Mutating a minibinder against a GRAM domain-containing protein

The target was a GRAM domain-containing protein from a Chloroflexota bacterium, possibly a single domain of it.

Target sequence: MVGVNQEIRGVALGPGERVLDKAQATLGLLGGGDLYLTSQRLIWVGALQFLPSTPSWFVPGWRVVVALPSVDGIYDQGSVLLVVEATGAHYEFGLRRWFIPQRRLAQQWAAAVDKARQVAIQSKSGPE

Starting design, a 93-residue helical minibinder: DQEVAARFARKLQRVIEAGGDEEALRRVFREVVDELGDRFGLSERRREEIVSNAMPELAVPLRLARKDPRFAAWFPEAFRELVLNGRDVLANQ

This is the structural model for those sequences.
């Protein structure tokens, strides 16, 4: 009931938004972090987030938010989840567990992101 | 295992106190990987892969710890938790 359980490391979740999955991921030159799949977005949080804990006094670092309806392509390339927005922006999420690249995880995430995207688009395009 | 992780956190603390040398951090982290690797049967190739992947990321909080005492106080504890997390991940592979 408290909105804190609906918050991802300083990113407030919207009404009805639910976290569907979480994985450790790099994002290009921004380094390591955590990638969250929600019912509405991909949210990547970096800058010390690859460590199990974050200082309570630390202003959150890098955040990248990708709305699922804006996604134009989703691909798995080895352990990398490649996400392309309609604007042309590209995101290469290197999926890992304790610094070990995870090929199967990238395949699973590509499917999960695509499914969540389809649901998000259907919800958005509801009425006439 | 709590004691092992605490020992490595203390080693990291000493690296920070000595000036935060990145190569010294690499050596401490390689010791962590060797400790866990001996326990869980990691090949040399896998150990070097883990260290190589980790070092660019671990260098960030190390550099911050050199500049800011709050990070210097925080990083050893976070590192202890990282060691325990690694144990858990490797035990489940």
């Amino acid at each position: 009931m408290v909105g804190v359980n609906q918050e991802i490391r300083g990113v407030a979740l919207g009404p009805g938004e639910r976290v569907l999955d979480k994985a450790q991921a790099t994002l290009g030159l921004l380094g390591g972090g955590d990638l969250y799949l929600t019912s509405q977005r991909l949210i990547w949080v970096g800058a010390l987030q690859f460590l199990p804990s974050t200082p309570s006094w630390f202003v959150p670092g890098w955040r990248v938010v990708v709305a699922l309806p804006s996604v134009d392509g989703i691909y798995d390339q080895g352990s990398v989840l490649l996400v392309v927005e309609a604007t042309g922006a590209h995101y290469e999420f290197g999926l890992r567990r304790w610094f070990i690249p995870q090929r199967r995880l990238a395949q699973q995430w590509a499917a999960a992101v695509d499914k969540a995207r389809q649901v998000a688009i259907q919800s958005k395009s509801g009425p006439e | 295992d709590q004691e092992v992780a605490a020992r490595f956190a203390r080693k990291l603390q000493r690296v920070i106190e000595a000036g935060g040398d990145e190569e010294a951090l690499r050596r401490v982290f390689r010791e962590v990987v060797d400790e866990l690797g001996d326990r869980f049967g990691l090949s040399e190739r896998r150990r070097e892969e883990i260290v190589s992947n980790a070092m660019p990321e671990l260098a960030v909080p190390l550099r911050l710890a050199r500049k800011d005492p709050r990070f210097a106080a925080w990083f050893p504890e976070a590192f202890r938790e990282l060691v325990l997390n690694g144990r858990d991940v490797l035990a489940n592979q």

All structures and binding outcomes here were computed, and none was measured.

The starting design sat mainly on two stretches of target loop. Binder helix 2 and parts of helices 3 and 4 gathered around the target's W98, F99 and I100. Helices 3 and 4 also covered the largely nonpolar stretch from target L48 to F58. Among the polar links, binder E57 formed a salt bridge with target R96, while binder N53 and L82 hydrogen-bonded to target F99 and W98. Each design below was made by mutating the running best, initially this starting design.

Design 1. My read on E49V, A54F, W74Y and L90W was a large predicted loss in affinity. No reliable pose emerged, so the new contacts were unknown. Binder A54 had sat against target F99, where phenylalanine may not have had room. W74 had covered target L48, L51 and P55, and L90 had touched W98, so the damage had several possible sources.

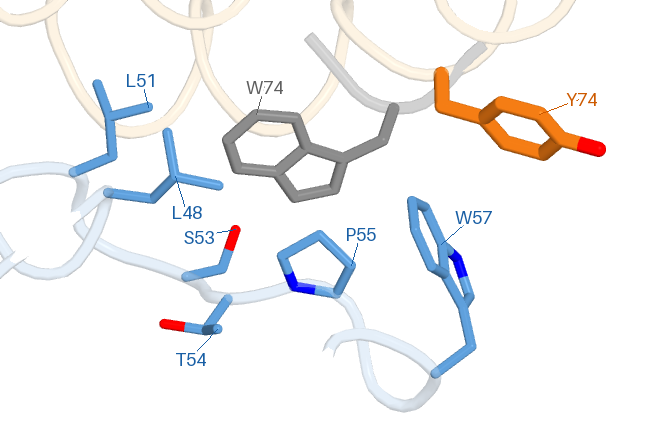
W74Y laid onto the earlier pose near target L48, L51 and P55, with the old side chain gray, the new one orange and target residues blue. Here and below, any dashes link polar atoms that lie close in one sampled model; a bond that most other predictions lack is treated as absent in the text.

Design 2. With A54L and A78W on the binder, predicted binding fell far below the running best, and the complex could not be modelled with confidence. The two alanines had rested on target F99 and L51, respectively. An alanine in direct contact often marks a tight space, so crowding was a reasonable inference, at either site or both.

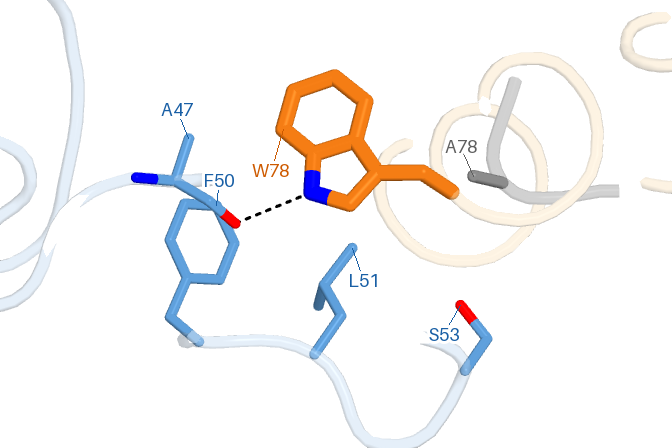
A78W beside target F50, L51 and S53.

Design 3. I50N and L90E seemed to hurt predicted binding badly, leaving no trustworthy pose. Binder I50 had packed against target W98, F99 and I100, and L90 against W98. Polar groups pay to shed their water, and this greasy patch probably offered them little in return.

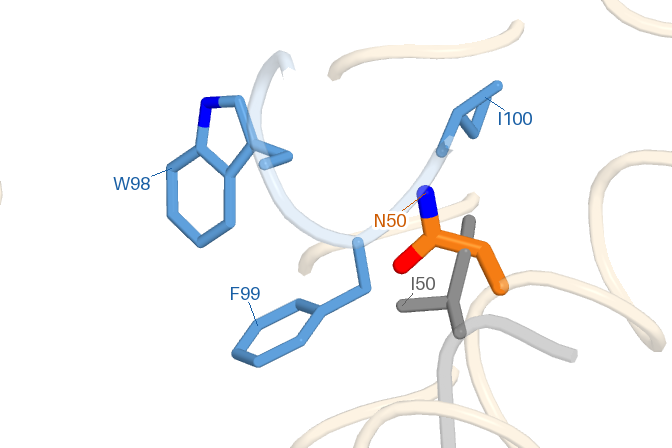
I50N beside target W98, F99 and I100.

Design 4. When L58V and E81M went in, the running best was matched as a predicted binder, and it stayed in place. Binder L58 had only grazed target F50 and L51, whereas valine packed against F50. Methionine at 81 kept the contact with target P52 but gave up the hydrogen bond to S53, suggesting that this bond was dispensable.

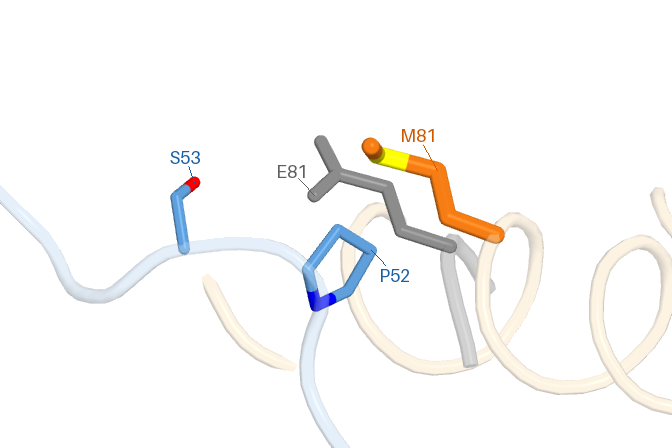
E81M beside target P52 and S53.

Design 5. With R70E, F75L, L82A and N85A present, the binder's modelled hold loosened greatly. Binder position 70 lost its contact with target W57. L82 had reached target L51, P52 and F99; alanine touched F50 instead, though its backbone still bonded to W98. Positions 75 and 85 stayed marginal. Lost nonpolar packing was a plausible cause, but no single mutation could be blamed.

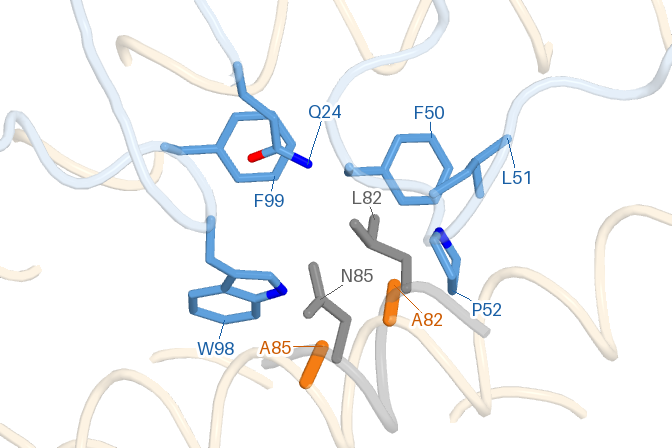
L82A and N85A near target Q24, L51, P52, W98 and F99.

Design 6. I read R46K, E57K, N85Q and V89L as a probable loss in predicted affinity. Binder K57 still packed on target F50 and F99, but replaced the salt bridge with a positive charge near R96, which may have been repelled. K46 drew away from target I100, and binder N53 lost its bond to F99. L89 kept valine's contacts, and Q85 gained a hydrogen bond to target Q24 without rescuing the set.

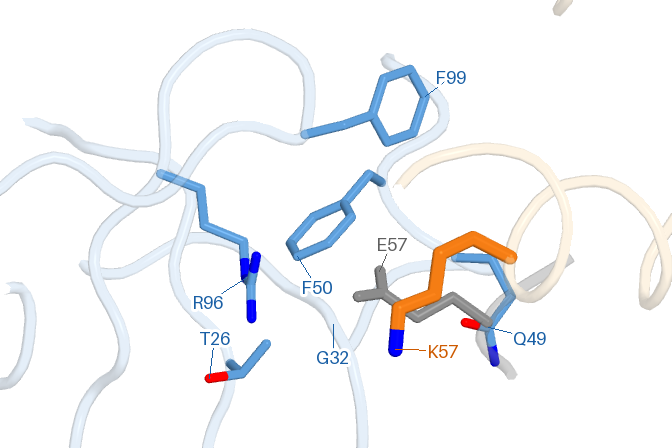
E57K near target Q49, F50, R96 and F99.

Design 7. F29L and E81M left predicted binding flat against the running best. Binder F29 had packed on target W98 and F99, whereas leucine made no lasting target contact. M81 again kept target P52 and dropped the bond to S53. Apparently the interface could manage without an aromatic ring at 29.

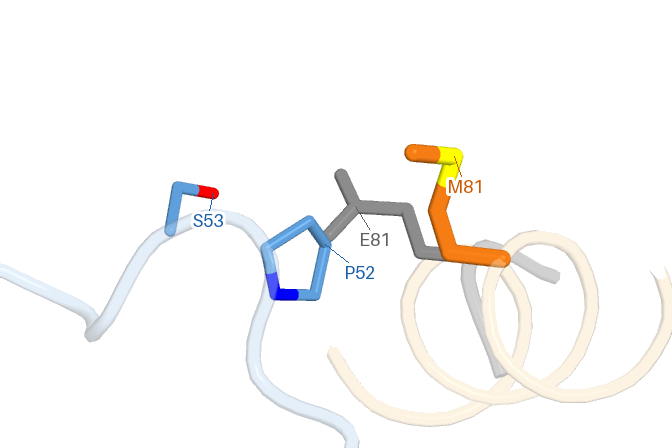
E81M next to target P52 and S53.

Design 8. E49Q, I50M, L82Q and L90V appeared to hurt predicted binding severely, and no dependable pose was found. Binder L82 had bridged both target loops, touching L51, P52 and F99, a poor setting in principle for a polar amide. The mutations at 50 and 90 also reshaped the surface against target W98, so the cause remained open.

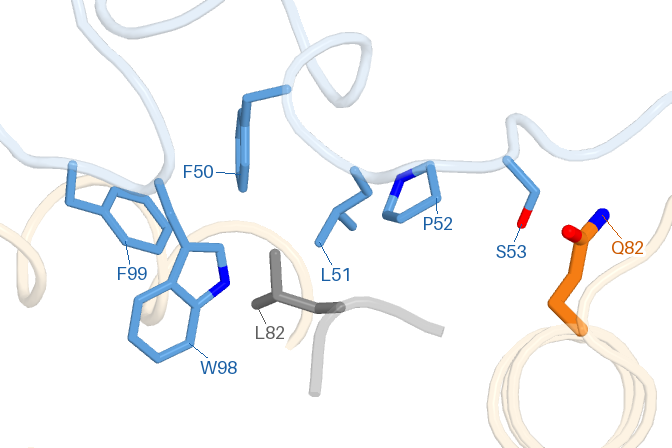
L82Q laid onto the earlier pose among target L51, P52, W98 and F99.

Design 9. Once L36E, R70A, A78V and L90M were made, the running best was by far the better predicted binder. The variant had no convincing pose. Binder L36 and L90 had flanked target W98, R70 had lain on W57, and A78 on L51. A carboxylate beside W98 may have been costly, as may the shortened side chain at 70.

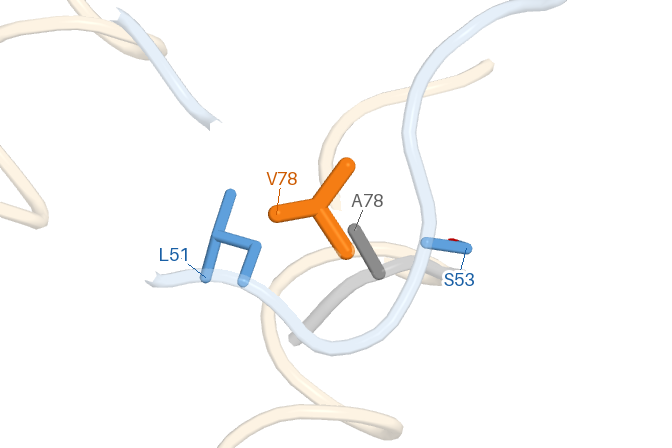
A78V laid onto the earlier pose beside target L51 and S53.

Design 10. With V33Y, V60W, W74M and L82Y, the predicted hold on the target slackened drastically, and placement became uncertain. Aromatic rings replaced smaller binder residues near target W98 (position 33), L48 (60) and P52 (82), while 74 lost the ring that had covered P55. The set stayed largely hydrophobic, so I suspected a mismatch of shape.

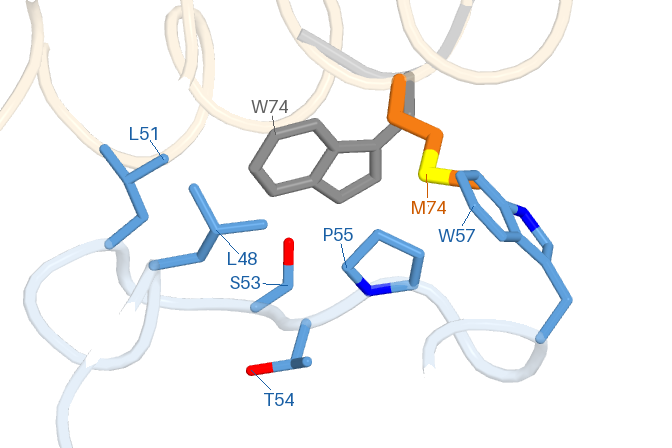
W74M laid onto the earlier pose near target L48, L51 and P55.

Design 11. For F29M, V32L, E49D and L90I, the prediction was no real difference in affinity. Binder M29, L32 and I90 all kept their predecessors' contacts with target W98, and M29 still reached F99. D49 lost only a faint touch on target P101. Binder V33 and L36 slipped off W98 while L82 packed onto it, suggesting that this pocket could rearrange around modest nonpolar swaps.

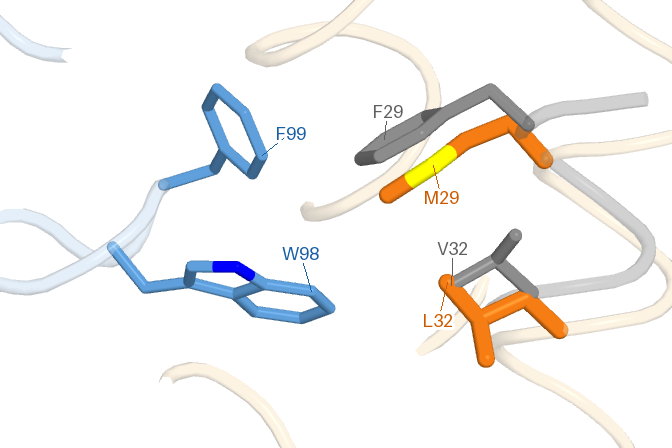
F29M and V32L beside target W98 and F99.

Design 12. F29H and E49K took predicted binding far below the running best, with no credible pose. Lost contact with target W98 and F99 was an unlikely explanation, since design 7 had tolerated that. Polar histidine may instead have unsettled the nonpolar packing around binder position 29. The charge reversal at 49, near target P101, could also have contributed.

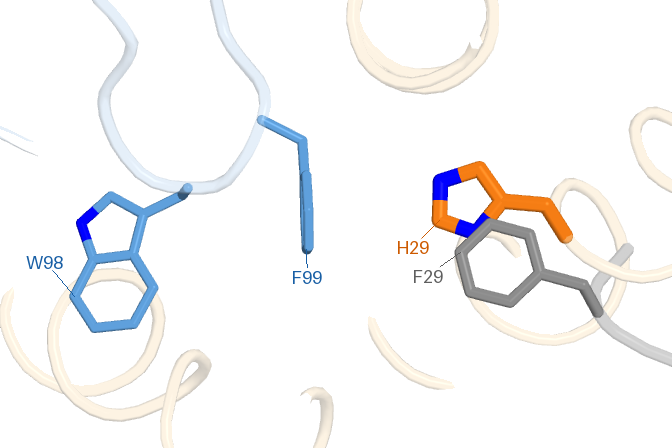
F29H beside target W98 and F99.

Design 13. E57Q and E81Y seemed not to matter for predicted binding. Binder Q57 lost the salt bridge to target R96 but kept F50 and F99 and added G32. Y81 packed on target P52 without bonding to S53. The salt bridge therefore looked optional: if position 57 had harmed design 6, the likelier reason was the added positive charge.

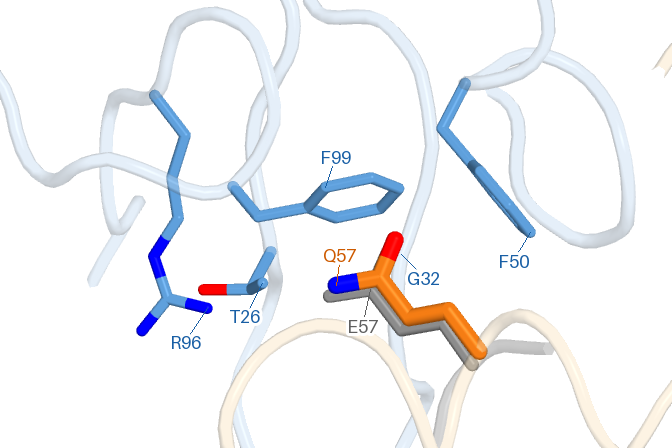
E57Q near target G32, F50, R96 and F99.

Design 14. With E35H, K67R, E77K and A78T, the running best was outperformed in predicted binding, and all four mutations were carried forward. Binder positions 35, 67 and 77 made no lasting target contact before or after. T78 kept alanine's packing on target L51 and added hydrogen bonds to S53, including its backbone. Threonine offers a methyl and a hydroxyl in little space, which suited this spot. Binder P61 and W74 also gained contacts with target L51 and T54, respectively. A78T was the likeliest contributor, though it was never tested alone.

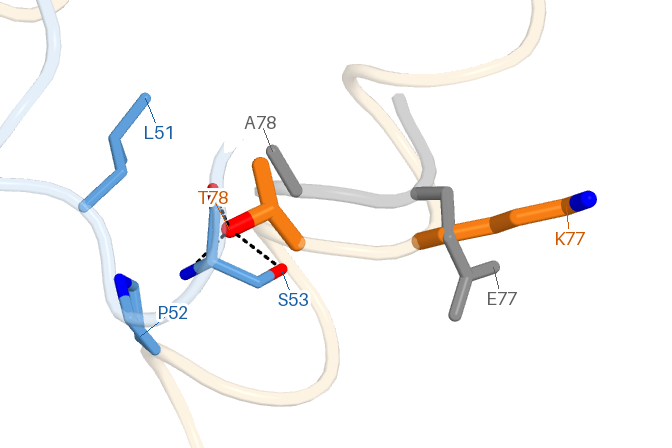
A78T and E77K near target L51, P52 and S53.

Design 15. Given L36I, L64E, R70V and F71A, the modelled grip weakened sharply, and the pose shifted. Binder F71 had spanned target L48, W57 and F58, but alanine reached only F58. E64 lost leucine's contact with target L48, while I36 and V70 kept W98 and W57. Stripping the nonpolar cover from L48 probably destabilized this end of the interface, and binder P61 and T78 came off target L51 too.

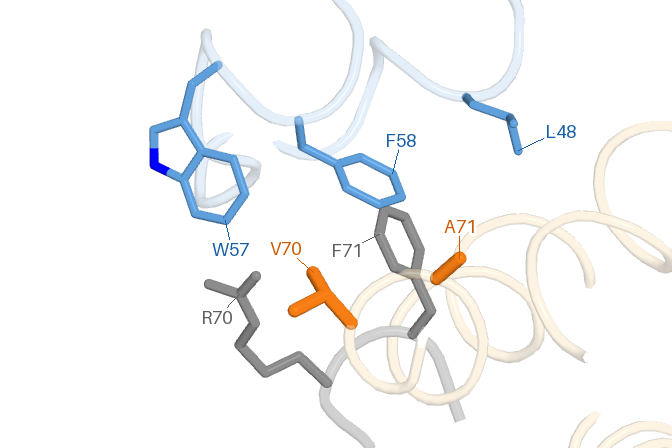
F71A and R70V near target L48, W57 and F58.

Design 16. My reading of V32L, L36M, E49R and N53L was a drop in predicted affinity. Binder L53 packed on target F99, but its side chain could not supply asparagine's hydrogen bond to that backbone. L32 stayed on target W98, M36 came off it, and R49 made no stable contact. Binder E57 also lost its salt bridge. The missing backbone bond was one plausible cause among several.

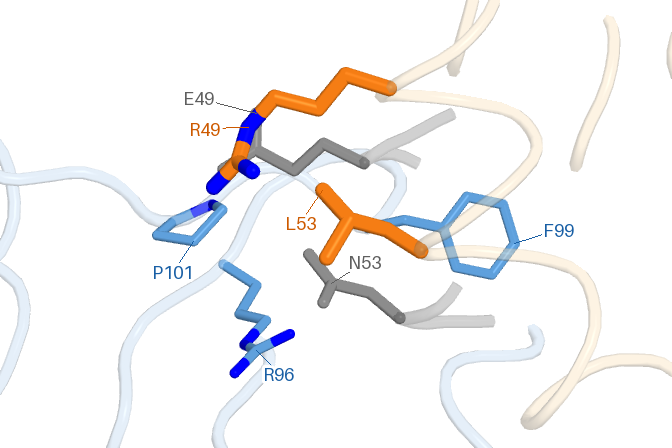
N53L and E49R near target R96, F99 and P101.

Design 17. R46E and N85E raised predicted binding above the running best, and both were carried forward. Binder E85 kept asparagine's packing on target W98 and, being longer, reached Q24 with a hydrogen bond. Position 46 went from grazing target I100 to no steady contact, while binder E57 gained a bond to the backbone of target G32. Added negative charge may have suited a site bearing R96 and R97, but the two mutations were not separated.

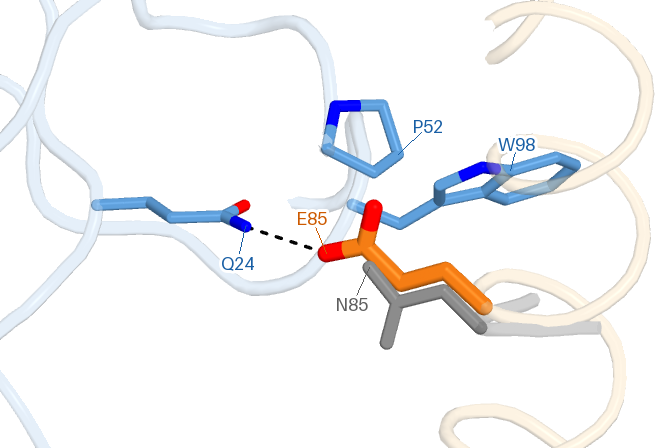
N85E among target Q24, P52 and W98.

Design 18. F29L, A54L, E81Q and V89F appeared very harmful to predicted binding, and no pose could be trusted. F29L and other changes at 81 had been tolerated earlier, which pointed toward the added bulk: L54 against target F99, or F89 against R97 and W98. Every design that enlarged binder A54 fared very poorly, though always alongside other mutations.

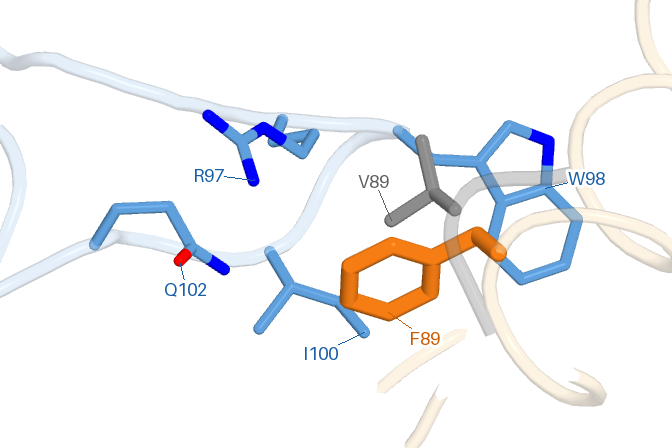
V89F near target R97, W98 and I100.

The best predicted binder overall was design 17, which had a confidently modelled interface and differed from the start by E35H, R46E, K67R, E77K, A78T and N85E.

Final sequence: DQEVAARFARKLQRVIEAGGDEEALRRVFREVVDHLGDRFGLSEREREEIVSNAMPELAVPLRLARRDPRFAAWFPKTFRELVLEGRDVLANQ

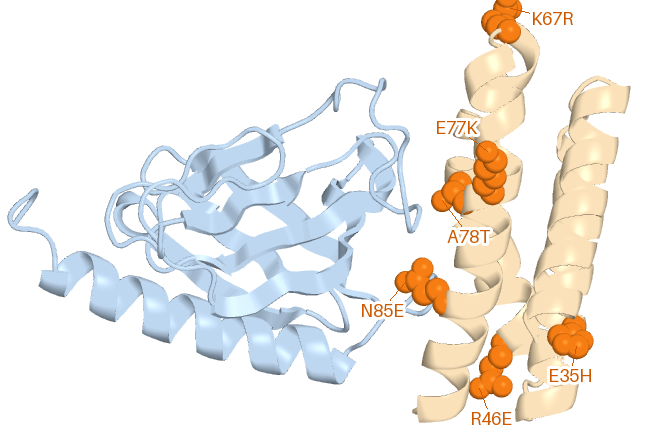
The whole final complex, with the target pale blue, the binder pale orange and side chains that differ from the start as orange spheres.

The predictions favored a close nonpolar fit over both target loops. Around target W98, F99 and I100, that meant hydrophobic side chains at binder positions 29, 36, 50, 82 and 89, with a small alanine at 54. Along target L48 to F58, it meant keeping binder P61, L64, F71 and W74, with R70 lying on target W57.

Polar groups were favored where they had a partner: binder N53 at the backbone of target F99, T78 at S53 and E85 at Q24. Position 57 accepted glutamate or glutamine near target R96, and 81 tolerated varied side chains that still covered P52.

The predictions argued against much bulkier residues at 54 or 78, polar or charged replacements within the nonpolar patches, trimming F71 or L82, and a positive charge at 57. Because every design combined mutations, these position-by-position preferences remained inferences.